Redesigning a minibinder for an actinomycete flavoprotein

A phenylalanine projects from a helix of the target, a flavoprotein domain-containing protein from Actinomycetes. The site around it includes leucines, a tryptophan, several charged residues and the open edge of a valine-rich strand.

Target sequence: MLYPVVCAAPPARHIDELVEFLHQAGWCICVIPTPRAASWIDHHVLEQRTGYPIRHDHRLPGDPDSLPRADAVAVVPATFNTINKWAAGISDTFALGILNEAIGLEIPVVVRHHTSLGSRVVQAVARSL

Starting minibinder of 63 residues: NDDDDEEEDLLISFKVILFNLKYGLENKRKRIKGAPRVFIFDKEDAKKIMKDPSYMKNVAINV

Predicted structure:
């Protein structure tokens, strides 16, 4: 099971192509948009293709239908906002909660940033994670 | 015409995502201590990793 975390950046328009690519590689997929990214993706299409509901809001109050546990997390696309919040340990969204939990569970996290990164940005994130 | 620049760059990114996922999972399955499990890359890193997979060590974060 893979959780693609989708941030609000233009490459989010291609999430359905990524889901198809990862399905062909044998992954089961549950898409996790940030609150802002939730309006950038087609929930109906993605729910049909993945077979899982789109978890995008900061509400899962007493949801009995917990998602299957993830074996890995991908952040595609990632934004500076999300990466900096993650590095600071902020968990104010469902997506950030997933990312912070992934660190504690020692599961792989692969992050594709939507703009160019500098080595200073990467080092700052590494010091904080 | 076999490639659109945007489509090729997407495919490169998808392949690198899959490669890093497999690498991180393999390290966990083998219980390799100190092996990286967080990878942060941009479009240019993805192109470099496709040409030389050893470049992946430059996007790995020790957590």
């Amino acid at each position: 099971m893979l959780y693609p975390v989708v941030c609000a950046a233009p490459p989010a328009r291609h999430i359905d192509e990524l889901v198809e690519f990862l399905h062909q590689a044998g992954w089961c997929i549950c898409v996790i948009p940030t609150p802002r990214a939730a309006s950038w993706i087609d929930h109906h299409v993605l729910e049909q293709r993945t077979g899982y509901p789109i978890r995008h809001d900061h509400r899962l109050p007493g949801d009995p239908d917990s998602l299957p546990r993830a074996d890995a997390v991908a952040v595609v696309p990632a934004t500076f906002n999300t990466i900096n919040k993650w590095a600071a340990g902020i968990s104010d969204t469902f997506a950030l909660g997933i990312l912070n939990e992934a660190i504690g569970l020692e599961i792989p996290v692969v992050v594709r940033h939507h703009t160019s990164l500098g080595s200073r940005v990467v080092q700052a994130v590494a010091r904080s994670l | 015409n076999d490639d659109d620049d945007e489509e090729e760059d997407l495919l490169i990114s998808f392949k690198v995502i899959l490669f890093n996922l497999k690498y991180g999972l393999e390290n966990k399955r083998k219980r390799i201590k100190g092996a990286p499990r967080v990878f942060i890359f941009d479009k240019e890193d993805a192109k470099k990793i496709m040409k030389d997979p050893s470049y992946m060590k430059n996007v790995a974060i020790n957590v």

All structures and binding effects described here are computed, not measured.

The binder's first helix lies across target His14, Phe21, Trp27 and Val110, while binder residues 37 to 41 pair, backbone to backbone, with target Val109 to His113. Each candidate is made from, and compared with, the best design so far, called the parent sequence.

Candidate 1. Against the parent sequence, F14L/L25G/K28R/R37I is predicted to give a poorer binder. Binder Leu14 still reaches target Leu18 and Phe21, but Gly25 has no side chain to cover target Trp27 and Pro108, and Arg28 only grazes the nearby target loop. Binder Ile37 keeps the backbone pairing. Lost nonpolar contact is a plausible cause, though no single mutation can be blamed.

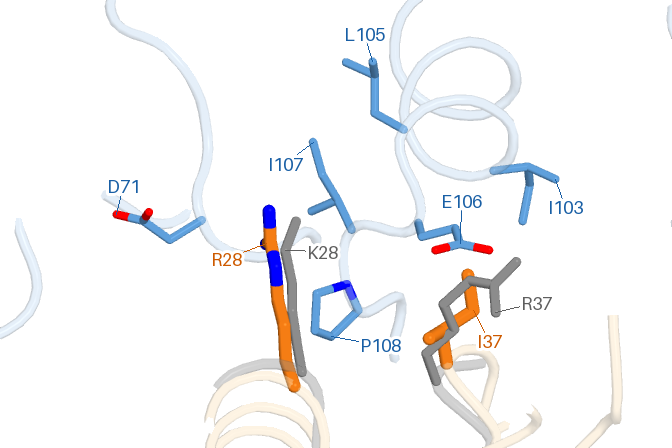
R37I and K28R near target Asp71, Ile103 and Leu105 to Pro108, with old side chains gray, new ones orange and target residues blue. Each close-up shows one of several predicted models, with close polar atoms joined by dashes; a bond that most other predictions lack is treated as absent in the text.

Candidate 2. The N20L mutation is predicted to help binding. Both side chains rest against target Val110, but leucine offers that valine a hydrocarbon surface in place of a polar amide, which probably makes burial more favorable. Binder Ile40 also gains contact with target Gln123, and binder Asp42 moves toward target His113. N20L is carried forward.

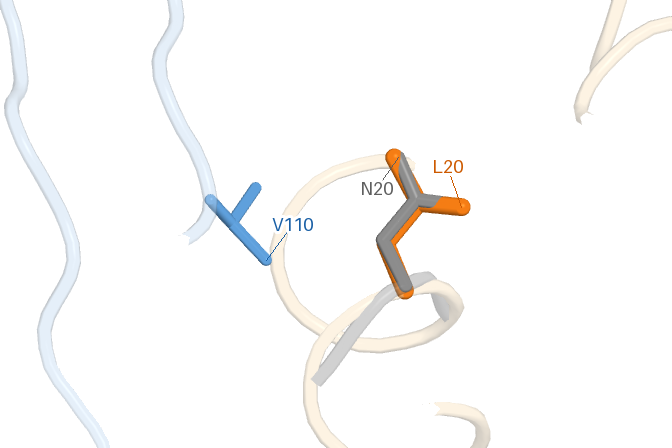
N20L beside target Val110.

Candidate 3. For F14I/V38G/K43W/N58E, the computed change in binding is a large decrease. Binder Ile14 retains target Leu18 and Phe21 but loses Glu17. The pose shifts, and binder Lys15 and Leu18 come away from target Phe21, although binder Trp43 settles against target Arg112. Removing an aromatic ring and putting flexible glycine into the strand may both unsettle the fit.

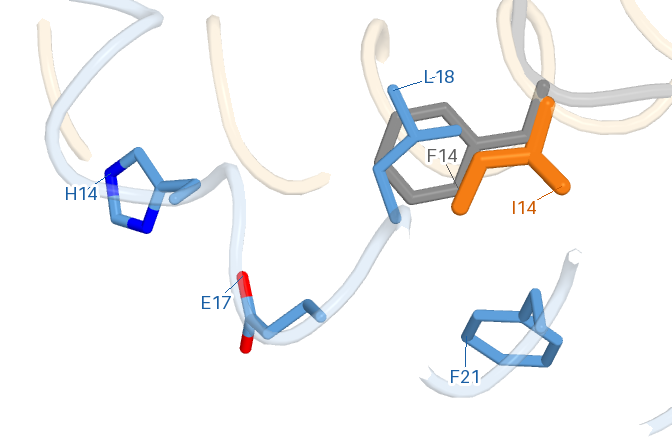
F14I among target His14, Glu17, Leu18 and Phe21.

Candidate 4. Compared with the parent sequence, D2L is expected to make a better binder. Binder Asp2 has no stable partner, whereas leucine lies against target His14. A histidine ring offers a flat face for nonpolar contact, so the leucine probably extends the interface toward the binder's N terminus. D2L joins the parent sequence.

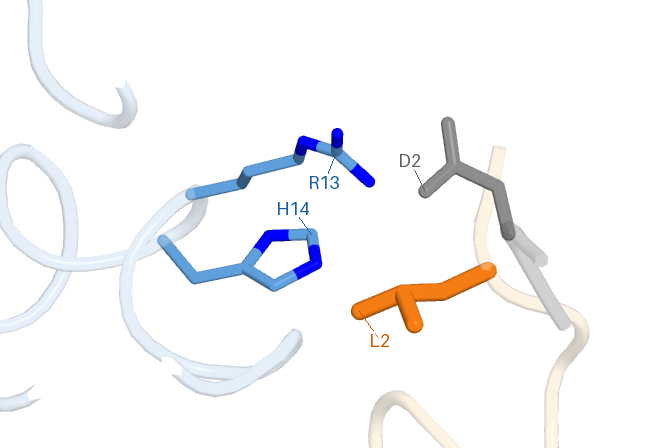
D2L near target Arg13 and His14.

Candidate 5. The L2F/F39L/D42A/V63P combination greatly hurts predicted binding. Binder Phe2 fails to hold target His14, Ala42 cannot form side-chain hydrogen bonds, and Pro63 gives up target Ile103. Binder Leu39 preserves the strand pairing. The damage may reflect several losses added together.

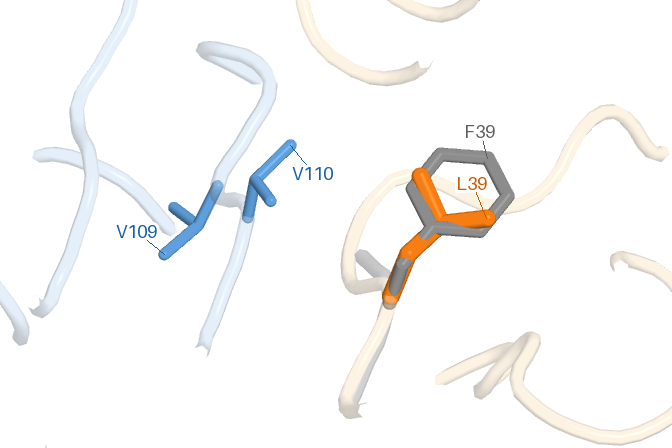
F39L beside target Val109 and Val110.

Candidate 6. With L10I/L20I/L21V/F39R, modelled binding falls sharply. Binder Ile10 and Ile20 keep their partners, and Arg39 keeps its backbone hydrogen bonds. The shorter binder Val21 picks up target Trp27 and Ala72 but leaves target Val110, as does binder Ile17. Isoleucine and valine branch close to the backbone and suit helices less well than leucine, which may add to the cost.

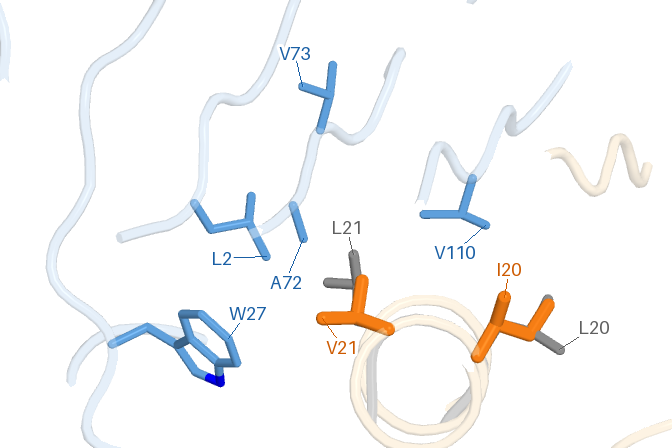
L21V and L20I among target Leu2, Trp27, Ala72, Val73 and Val110.

Candidate 7. Against the parent sequence, K15R/K28A/R37M/V63F is predicted to give a much poorer binder. Binder Ala28 and Met37 lose hydrogen bonds to the target backbone at Leu105 and Ile103, respectively. Binder Arg15 stays on target Phe21, and binder Phe63 adds target Leu129. The lost polar links may matter, but their effect cannot be separated from the other changes.

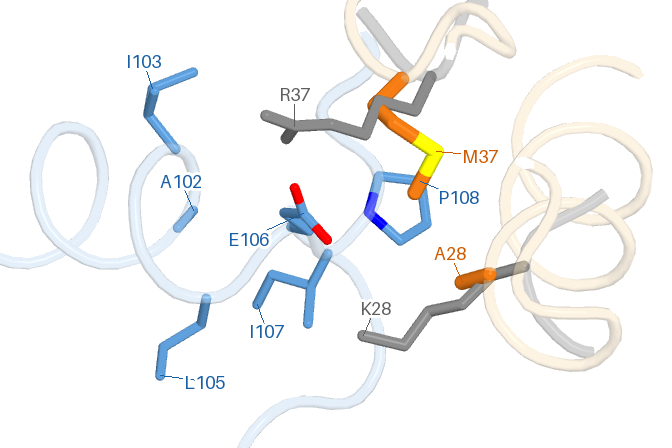
R37M and K28A near target Ala102, Ile103 and Leu105 to Pro108.

Candidate 8. The L11V/L18D/K28R/F41E combination hurts binding in the model. Binder Val11 and Asp18 both abandon target Phe21, although the aspartate hydrogen-bonds to target Trp27. Binder Glu41 maintains the strand pairing but no longer covers target Val110 and Val111. Carboxylates are costly to remove from water and are probably ill suited to these nonpolar surfaces.

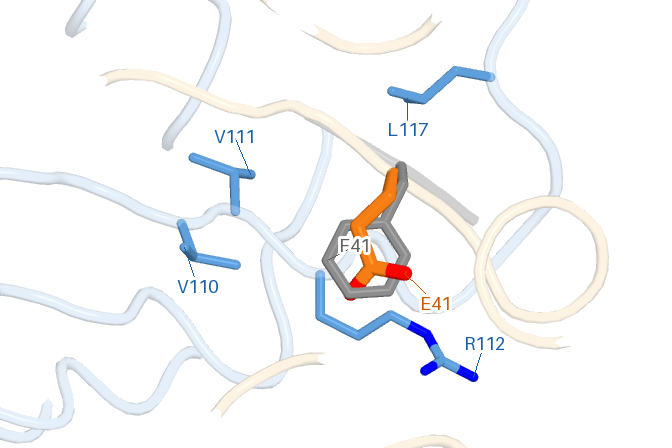
F41E near target Val110, Val111, Arg112 and Leu117.

Candidate 9. For L2F/F14E/L18K/L21A, the predicted result is a large decrease in binding. The binder cannot be placed reliably on the target, so its new contacts are unknown. In the parent sequence, binder Phe14 and Leu18 flank target Phe21, and binder Leu21 meets target Leu2 and Val110. Adding charges and shortening a side chain here probably dismantles the helix's hydrophobic face.

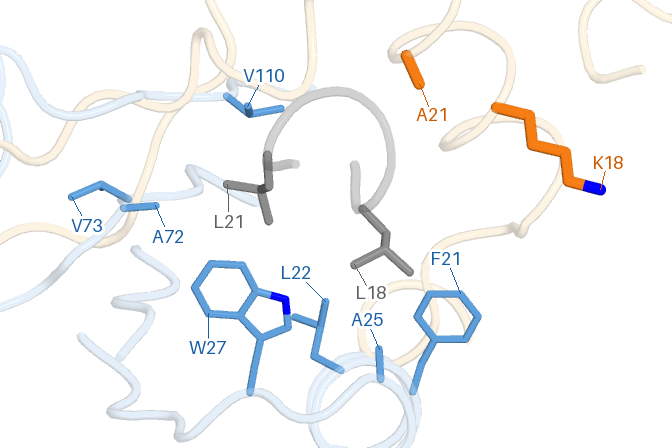
L21A and L18K, laid onto the parent's pose, near target Phe21, Leu22, Ala25, Trp27 and Val110.

Candidate 10. Relative to the parent sequence, E7R/L25M/R37F/N58K is predicted to yield a better binder. Binder Arg7 forms a salt bridge with target Glu17, where the original glutamate has no lasting contact. Binder Phe37 trades a hydrogen bond for nonpolar contact with target Ile103 and Pro108. Binder Met25 keeps the leucine's partners, and Lys58 merely brushes target Arg120 and Gln123. This comparison cannot apportion the credit, and all four mutations are carried forward.

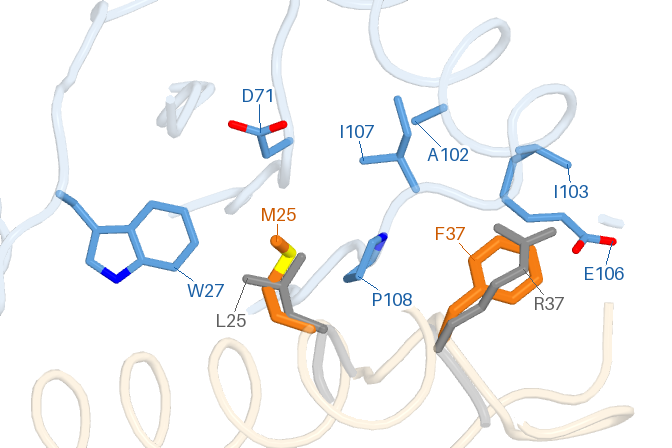
R37F and L25M near target Trp27, Asp71, Ile103, Glu106 and Pro108.

Candidate 11. The K58V mutation is expected to hurt binding. Either side chain only skims target Arg120 and Gln123, so the local contacts do not explain the result. Valine may be less comfortable in the binder's third helix, and binder Leu2 also loses target His14. Lysine is retained.

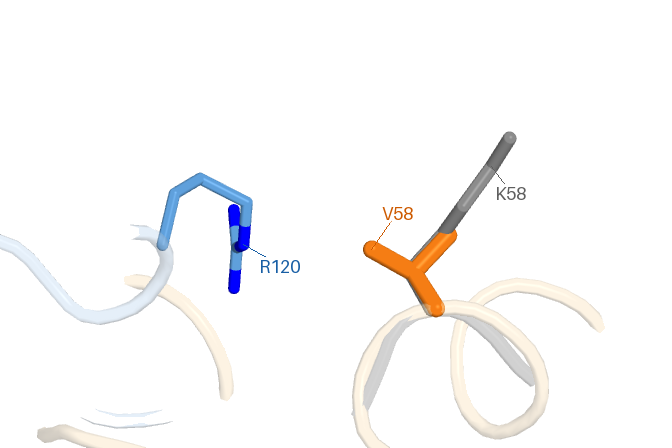
K58V near target Arg120.

Candidate 12. For D42E, the computed change in binding is a decrease. Binder Asp42 sits against target His113 and hydrogen-bonds to target Ser119 through both backbone and side chain. Glutamate exchanges these interactions for contact with target Ser116. Since the charge is unchanged, the extra methylene probably spoils a close geometric fit.

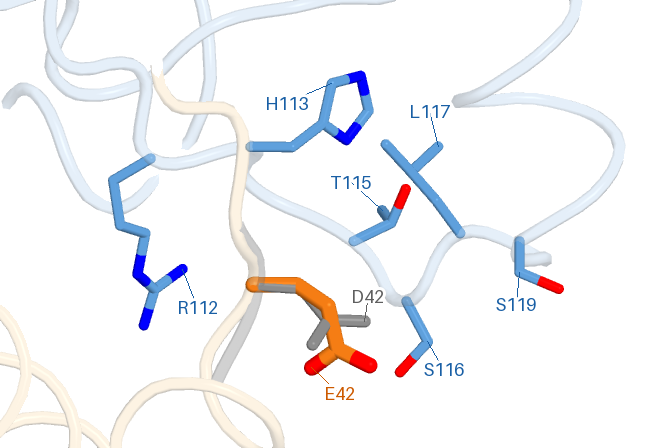
D42E among target Arg112, His113, Ser116 and Ser119.

Candidate 13. Against the parent sequence, F37R is predicted to give a poorer binder. The restored arginine hydrogen-bonds to the target backbone at Ile103 and Ile107, but forfeits the ring's nonpolar contact with target Ile103 and Pro108. This reversion isolates a contribution from binder Phe37 and suggests that covering this patch with a ring is worth more than those bonds.

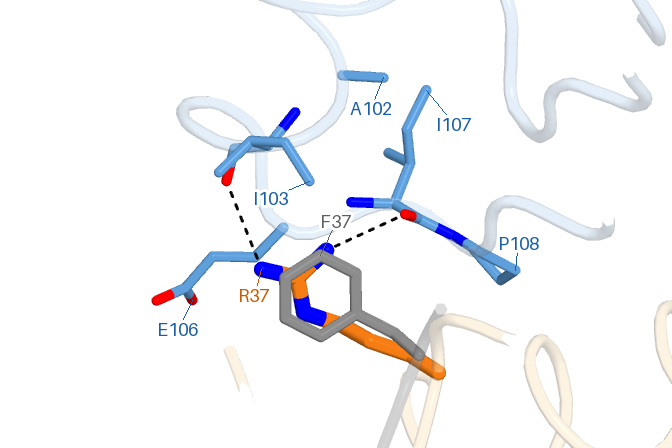
F37R near target Ala102, Ile103 and Glu106 to Pro108.

Candidate 14. The L10N/F39V/F41W/Y55D combination severely hurts modelled binding. Binder Asn10 scarcely reaches target His14, and the bulkier binder Trp41 loses target Val110. Strand pairing survives, but binder Arg7 loses its salt bridge and binder Phe37 leaves target Ile103 and Glu106. The disturbance appears to spread beyond the mutated positions, with no single cause identifiable.

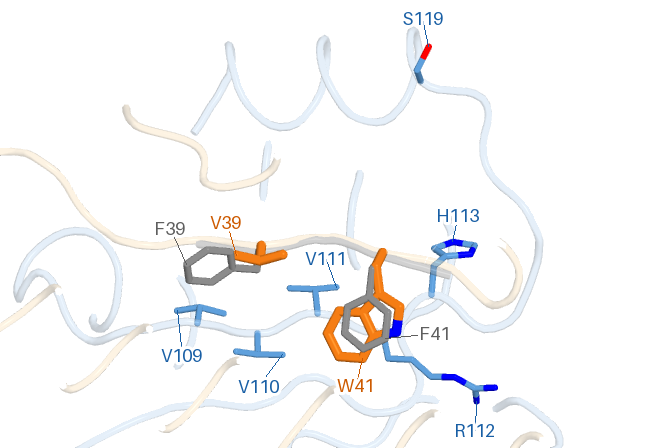
F41W and F39V beside target Val109 to His113 and Ser119.

Candidate 15. With L10M, predicted binding decreases. Binder Met10 keeps target His14 and adds target Pro11, while binder Leu2 loses its hold on that histidine. This loss, or the cost of ordering a more flexible side chain, may outweigh the added contact.

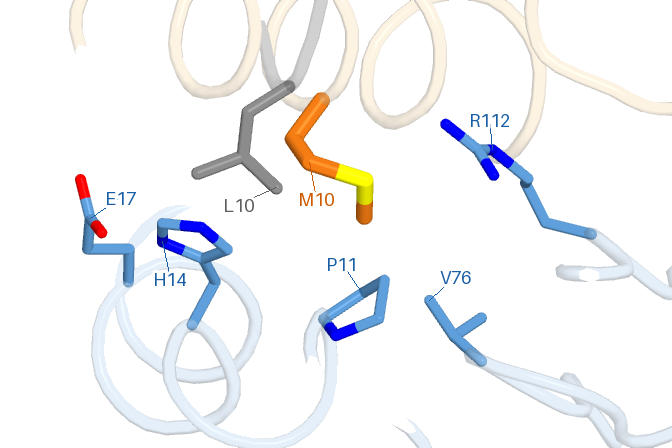
L10M among target Pro11, His14, Glu17, Val76 and Arg112.

Candidate 16. Compared with the parent sequence, L2D is expected to make a poorer binder. The restored aspartate loses contact with target His14, and farther away binder Asp42 loses interactions with target His113 and Ser119. The result mirrors candidate 4 and supports the inference that leucine is useful against the histidine ring.

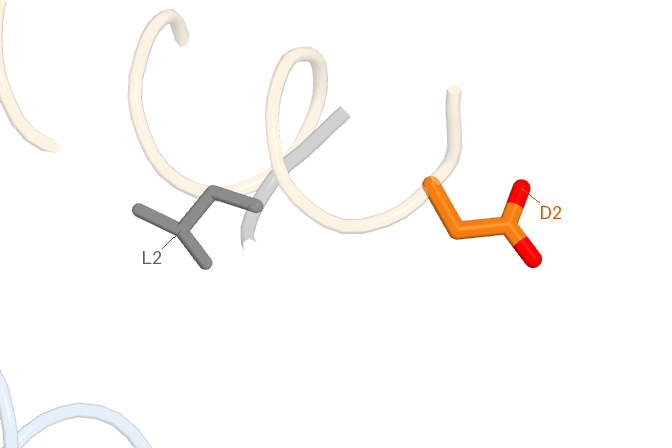
L2D, with the old binder laid onto the new pose and no target residue close enough to draw.

Candidate 17. The F39L mutation is predicted to hurt binding. Backbone hydrogen bonds to target Val109 and Val111 persist, so the direct contacts offer no explanation. Binder Met25 does lose target Pro108, and the aromatic ring may act indirectly by supporting the binder's own fold.

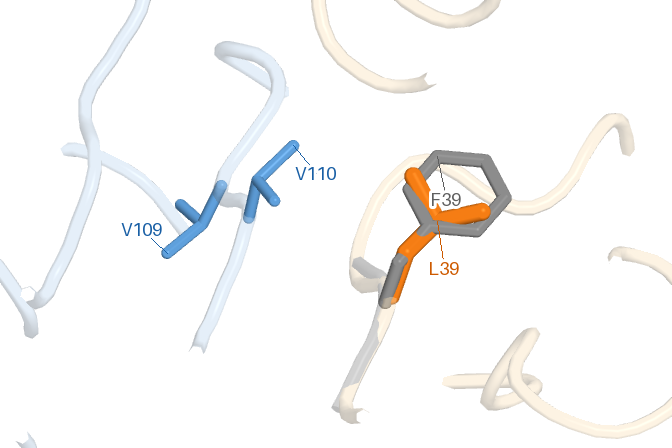
F39L alongside target Val109 and Val110.

Candidate 18. For R7N, the computed change in binding is a decrease. Asparagine is shorter than arginine and uncharged, and the salt bridge to target Glu17 disappears. Other contacts also rearrange, but this single mutation supports a role for the charge pair. The parent sequence stands.

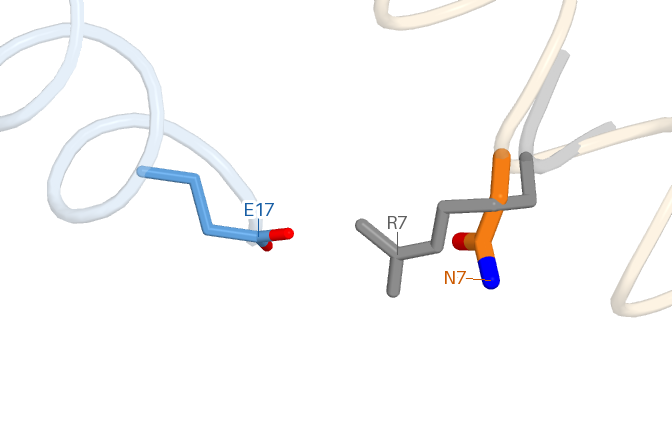
R7N near target Glu17.

The best design overall is candidate 10, which carries D2L/E7R/N20L/L25M/R37F/N58K and is predicted to bind far better than the starting minibinder.

Final sequence: NLDDDEREDLLISFKVILFLLKYGMENKRKRIKGAPFVFIFDKEDAKKIMKDPSYMKKVAINV

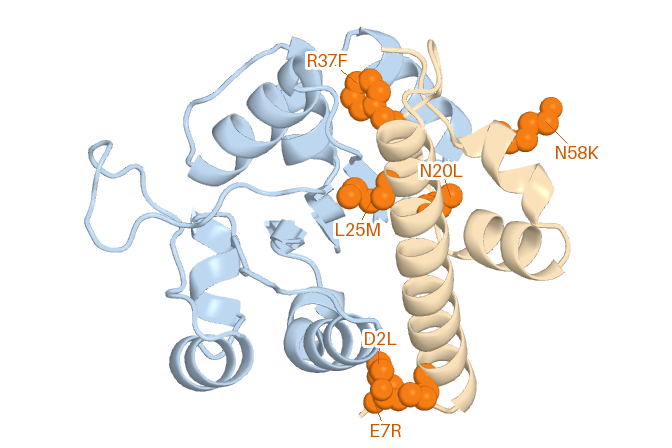
The final complex, with the target pale blue, the binder pale orange and side chains that differ from the start as orange spheres.

The predictions favor a binder that combines a hydrophobic helix face with a paired strand. On the helix, binder Phe14 and Leu18 flank target Phe21, binder Ile17, Leu20 and Leu21 gather around target Val110, and binder Met25 covers target Trp27 and Pro108. Only position 20 in this group is tested alone. Along the strand, phenylalanine is favored at binder positions 37 and 39, and probably at 41, even though other residues preserve the backbone pairing.

Around this core, the predictions favor leucine at binder positions 2 and 10 against target His14, arginine at 7 opposite target Glu17, and the short aspartate at 42 beside target Ser119. Lysine is preferred to valine at binder position 58, for uncertain reasons. The combined mutations argue, less directly, against putting charges on the hydrophobic face or shrinking its side chains. Even conservative substitutions deserve caution, since L10M, F39L and D42E each weaken predicted binding on their own.